# Editing a nanobody against a DUF6950 family protein

The nanobody in this study covers a patch of helices and loops on a DUF6950 family protein from Azorhizobium sp. AG788. The patch offers nonpolar side chains to pack against, backbone groups for hydrogen bonding, and charges of both signs.

Target sequence: MAEVSDIAGYMQAAATKRFAWGARFSGSQDCCTFAWDWVALRTGVDAMADLRGRYGDMQEALSLLRANGCETLSEAVRQGAARAGLVETAQPRLGDIGLVAMDMEDGRLGAEVLCVRLSTAWAAPTVRGVAETRAPASICWRVP

Starting nanobody: EVQLVESGGGLVQAGGSLRLSCVASGIILGDNLMAWYRQPPGNERDWVATIFGDLIAYADSVKGRFTVSRDNAKNTLYLQMNSLEPEDTATYYCWDLYNRIWGQGTLVTVSS

Numbering is sequential along each chain and follows no antibody scheme. All structures and effects are computational, with each outcome decided by a prediction and none by experiment.

At the start, binder Leu33 in CDR1 and Thr50, Phe52 and Leu55 in CDR2 gather around target Leu41. The binder's framework residues Tyr37 and Trp47 meet target Gly44, while CDR3 reaches target Lys17, Asp46 and Arg52. Each candidate makes two binder edits to the best design so far.

## Phenylalanine 52 to methionine, alanine 57 to leucine

This pair is predicted to be very harmful. Phe52 lies against target Tyr10, Ala13, Lys17 and Leu41, while Ala57 grazes target Leu41 and Arg42. Losing the flat ring or crowding the small site could be responsible, but the candidate has no reliable pose to inspect.

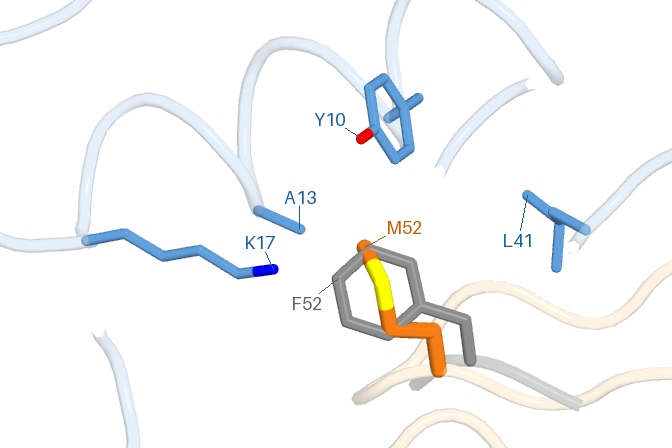
Phenylalanine 52 (gray) to methionine (orange), with target Tyr10, Ala13, Lys17 and Leu41 in blue. Only one of the repeated predictions is pictured each time, with dashes for its possible hydrogen bonds; the discussion ignores those that don't recur across predictions.

## Leucine 33 to valine, leucine 55 to valine

Predicted binding is greatly reduced. Both leucines touch target Leu41, and Leu55 also covers target Asp6, Gly9 and Tyr10. The candidate cannot be placed with confidence, perhaps because valine is too short to reach these surfaces.

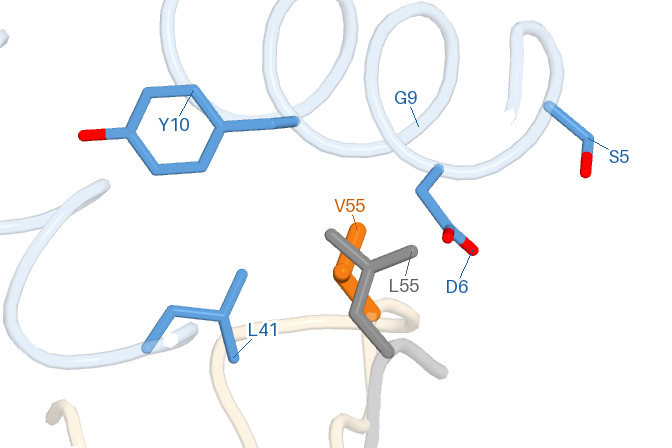
Leucine 55 to valine, with target Asp6, Gly9, Tyr10 and Leu41.

## Alanine 57 to tryptophan, arginine 100 to tyrosine

These edits are predicted to be strongly harmful, leaving the pose uncertain. Tryptophan may not fit beside target Leu41 and Arg42, and tyrosine may disturb the contact of Arg100 with target Arg52.

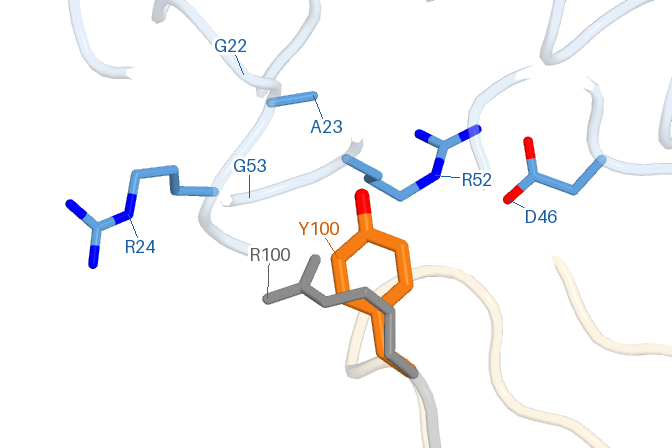
Arginine 100 to tyrosine, overlaid on the earlier pose, with target Arg24, Asp46 and Arg52.

## Threonine 50 to arginine, tyrosine 98 to asparagine

Predicted binding is reduced. Position 50 moves from target Leu41 to Thr43 and Gly44, and position 98 trades a hydrogen bond to target Lys17 for contact with target Arg52. The nanobody shifts, gaining hydrogen bonds through Asp31 but losing its framework contacts with target Gly44. The long arginine may displace the framework.

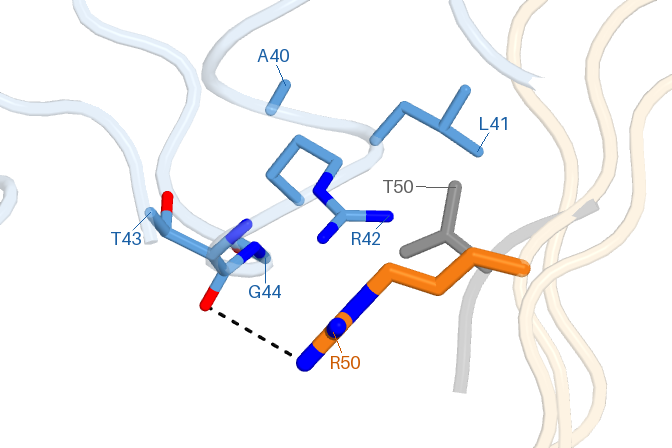
Threonine 50 to arginine, with target Leu41, Thr43 and Gly44.

## Leucine 33 to methionine, arginine 100 to lysine

This pair is predicted to be helpful and is carried forward. Met33 keeps target Asp37 and Leu41 and adds target Ala40, plausibly because its flexible chain reaches farther. Position 100 leaves target Arg52 to hydrogen bond with the backbone of target Ala49. Tyr98 now rests on target Asp37 and Arg52, although Leu97 loses target Asp46 and Arg52.

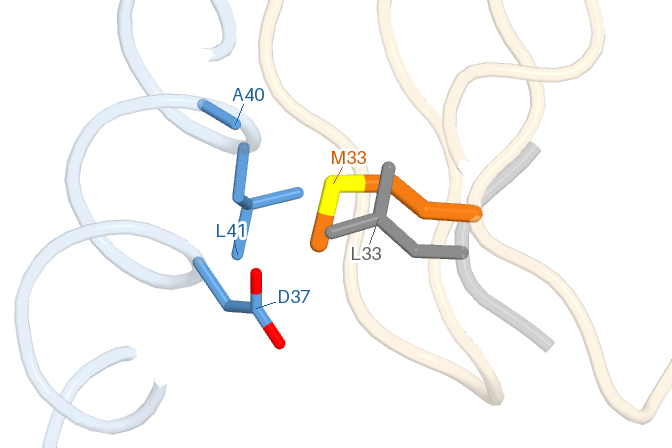
Leucine 33 to methionine, with target Asp37, Ala40 and Leu41.

## Methionine 33 to phenylalanine, tyrosine 98 to arginine

Predicted binding is sharply reduced, and no dependable pose emerges. Met33 and Tyr98 both meet target Asp37, the tyrosine with a hydrogen bond. A rigid ring at 33 or the loss of one at 98 may upset this shared site.

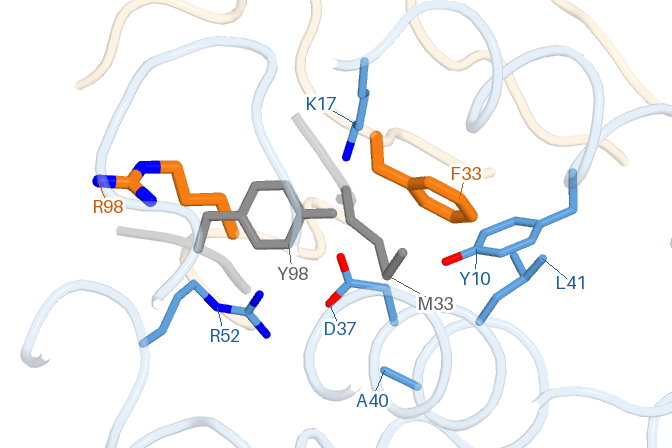
Methionine 33 to phenylalanine and tyrosine 98 to arginine, with target Asp37, Leu41 and Arg52.

## Aspartate 31 to glutamate, lysine 100 to arginine

Predicted binding is improved, and both edits stay. Position 31 only brushes target Ser26 before and after. The restored Arg100 exchanges lysine's hydrogen bond for a salt bridge with target Asp50, a possible source of the gain, though neither edit is isolated.

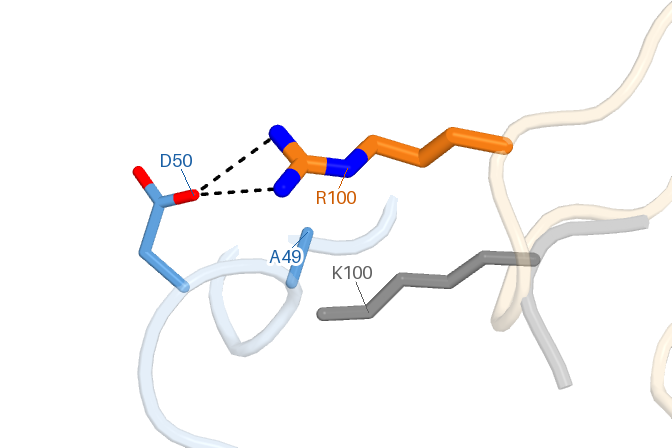
Lysine 100 to arginine, with target Ala49 and Asp50.

## Phenylalanine 52 to proline, isoleucine 56 to arginine

Together these are predicted to be very harmful. Phe52 by now rests on target Asp37, and Ile56 hardly reaches target Leu41. Proline may distort the CDR2 backbone, but there is no trustworthy pose to confirm this.

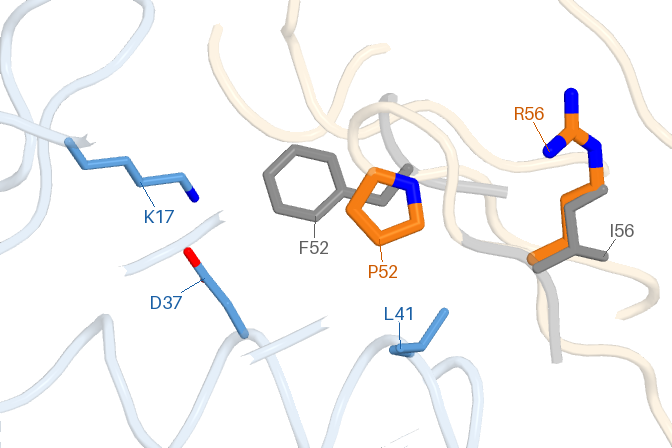
Phenylalanine 52 to proline and isoleucine 56 to arginine, with target Lys17, Asp37 and Leu41.

## Threonine 50 to leucine, phenylalanine 52 to leucine

Predicted binding is greatly reduced, with the pose unresolved. Thr50 hydrogen bonds to the backbone of target Leu41, which a leucine side chain cannot do. Removing the Phe52 ring from target Asp37 could also contribute.

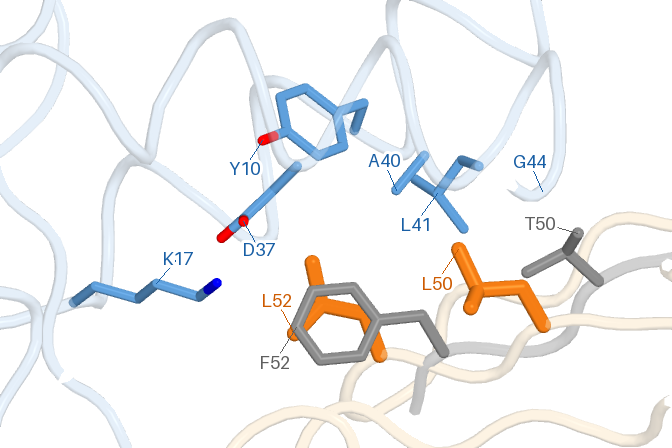
Threonine 50 to leucine and phenylalanine 52 to leucine, with target Asp37 and Leu41.

## Threonine 50 to arginine, leucine 55 to aspartate

The combination is predicted to be severely harmful and yields no convincing pose. Both original residues touch target Leu41, and burying charges against that nonpolar side chain is probably costly.

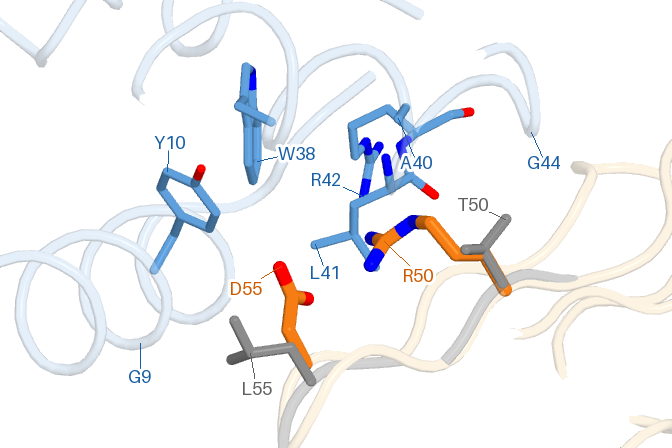
Threonine 50 to arginine and leucine 55 to aspartate, overlaid on the earlier pose, with target Tyr10 and Leu41.

## Methionine 33 to leucine, alanine 57 to aspartate

Predicted binding is much reduced, and the placement is uncertain. The starting design accommodates Leu33, so suspicion falls on aspartate, which brings a charge to where Ala57 now sits against target Leu41 and Arg42.

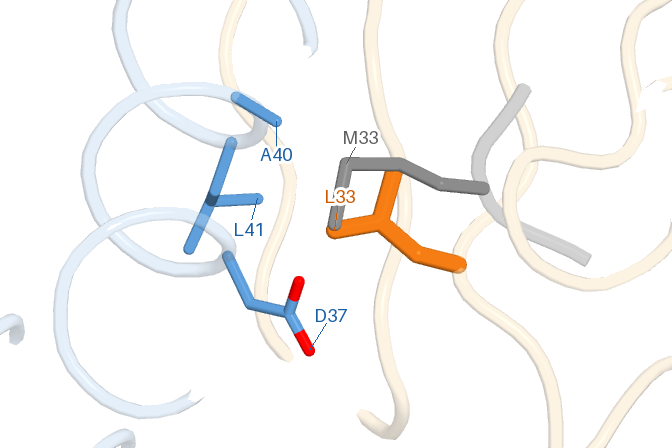
Methionine 33 to leucine, with target Asp37, Ala40 and Leu41.

## Glutamate 31 to aspartate, arginine 100 to glutamine

These edits are predicted to be harmless but bring no clear gain and are not kept. Asp31 makes no lasting contact, and Gln100 gives up the salt bridge to lie against target Arg52. New contacts, including a hydrogen bond from binder Asn32 to target Ser26, may compensate.

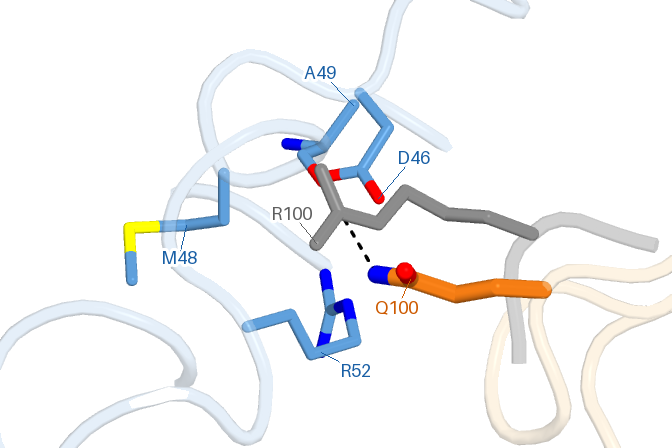
Arginine 100 to glutamine, with the earlier binder overlaid on the new pose beside target Asp46, Ala49 and Arg52.

## Glycine 30 to serine, isoleucine 56 to threonine

Predicted binding is improved, making this the best design so far. Before and after, position 30 has no stable contact and position 56 merely skims target Leu41. The contacts do not explain the gain.

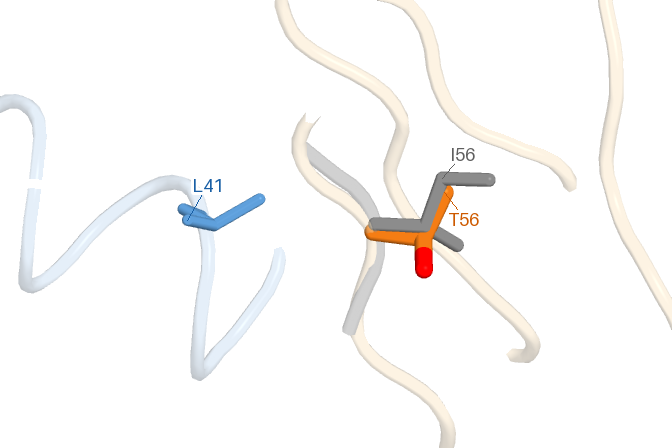
Isoleucine 56 to threonine, with target Leu41.

## Tyrosine 98 to isoleucine, arginine 100 to proline

This pair is predicted to be harmful. Ile98 loses the hydrogen bond to target Asp37 and scarcely reaches target Arg52, while Pro100 loses target Ala49 and Asp50. Neither side chain offers the acidic residues a polar partner, which likely accounts for the decline.

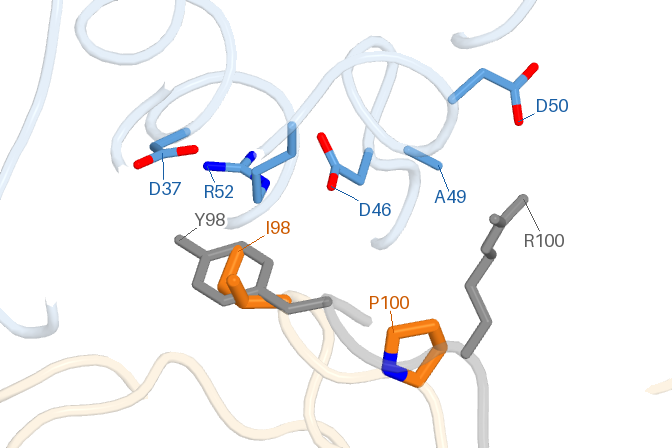
Tyrosine 98 to isoleucine and arginine 100 to proline, with target Asp37, Asp50 and Arg52.

## Leucine 55 to arginine, arginine 100 to glutamine

Predicted binding is strongly reduced, without a reliable pose. An earlier candidate tolerates Gln100, so the likelier cause is a long, charged arginine replacing the leucine against target Gly9, Tyr10 and Leu41.

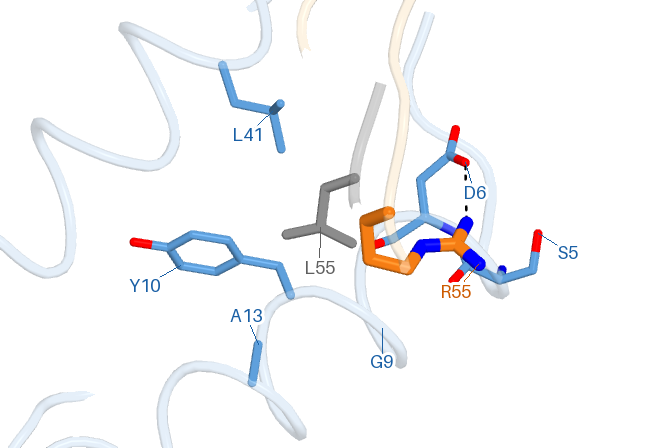
Leucine 55 to arginine, with target Gly9, Tyr10 and Leu41.

## Phenylalanine 52 to leucine, leucine 97 to isoleucine

These edits are predicted to be helpful, and both are kept. Phe52 has only glancing contacts by this stage, whereas Leu52 settles against target Ser26. Ile97 keeps target Gly44 and adds target Asp46. The backbones of binder Ser30 and Glu31 now hydrogen bond to target Ser26, and Tyr98 reaches target Arg24, suggesting a closer fit to that loop. Leu52 being acceptable here points to Leu50 as the problem in their earlier pairing.

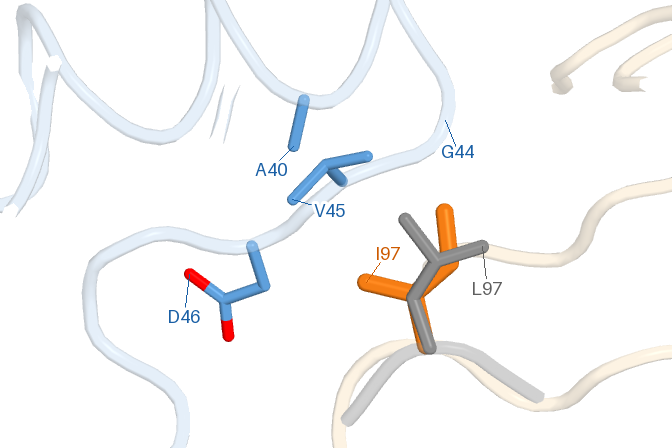
Leucine 97 to isoleucine, with target Gly44, Val45 and Asp46.

## Threonine 50 to aspartate, arginine 100 to asparagine

Predicted binding is greatly reduced, and the pose is in doubt. Aspartate would put a charge where Thr50 meets target Leu41, and neutral asparagine cannot keep the salt bridge to target Asp50. Either may contribute.

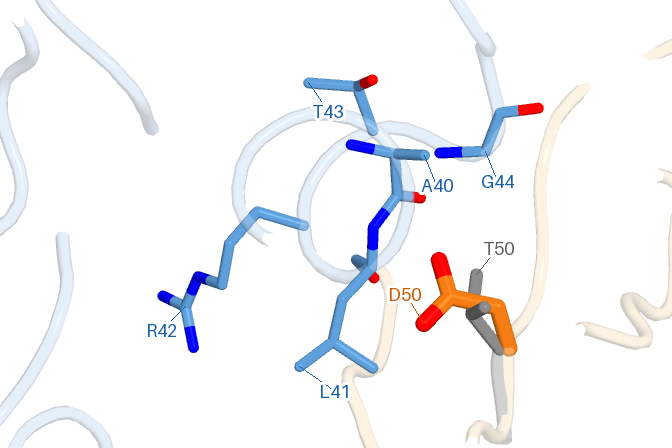
Threonine 50 to aspartate, overlaid on the earlier pose, with target Leu41, Arg42 and Gly44.

## Leucine 55 to serine, tyrosine 98 to phenylalanine

The pair is predicted to be harmful. Ser55 keeps target Leu41 but loses target Gly9 and Tyr10. Phe98, lacking a hydroxyl, loses the hydrogen bond to target Asp37, along with contact with target Arg24, Phe25 and Ser26. Binder positions 30, 31 and 52 also let go of target Ser26.

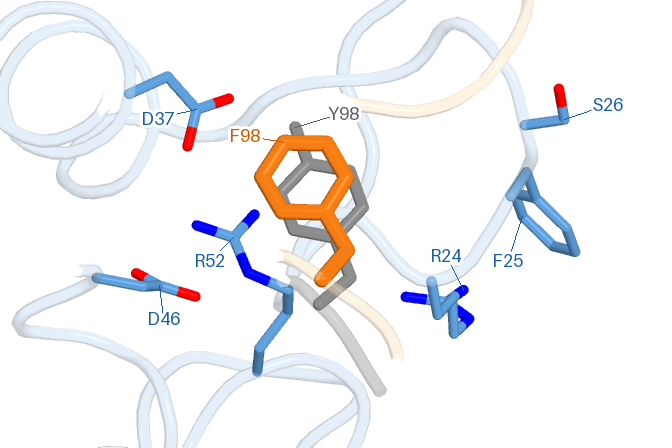
Tyrosine 98 to phenylalanine, with target Arg24, Phe25, Ser26, Asp37 and Arg52.

## The resulting design

The best design overall carries glycine 30 to serine, aspartate 31 to glutamate, leucine 33 to methionine, phenylalanine 52 to leucine, isoleucine 56 to threonine and leucine 97 to isoleucine. Its interface is confidently modelled, and predicted binding is greatly improved over the start.

Final nanobody: EVQLVESGGGLVQAGGSLRLSCVASGIILSENMMAWYRQPPGNERDWVATILGDLTAYADSVKGRFTVSRDNAKNTLYLQMNSLEPEDTATYYCWDIYNRIWGQGTLVTVSS

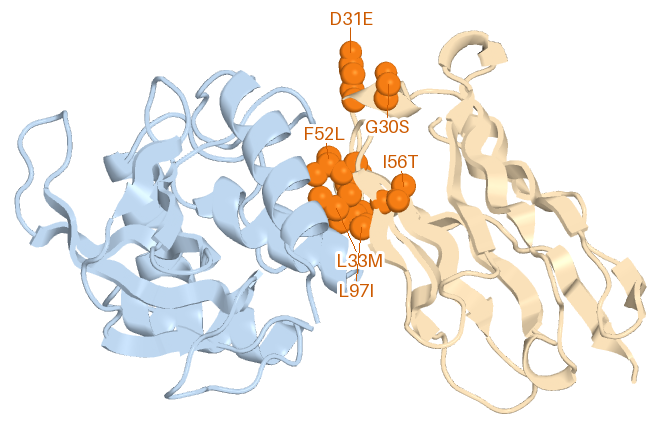
The whole final complex, with the target pale blue, the binder pale orange and side chains that differ from the start as orange spheres.

## What this target wants from a binder

Around target Leu41, the predictions favor closely fitting, uncharged binder residues: threonine at 50 for its hydrogen bond to the target backbone, leucine at 55 to extend over target Gly9 and Tyr10, and a small alanine at 57. Nearby, flexible Met33 covers target Asp37 and Ala40, and framework Tyr37 and Trp47 hold target Gly44.

They also favor tyrosine at 98, whose ring and hydroxyl suit the site around target Asp37, and aliphatic side chains at 52 and 97, which accompany CDR1 backbone bonds to target Ser26. Arginine at 100 pairs with target Asp50, although glutamine appears tolerable.

The predictions argue against charge at 50, 55 or 57, extra bulk at 50 or 57, a shorter side chain at 55, and replacing Tyr98. Because the edits come in pairs, each of these preferences remains an inference.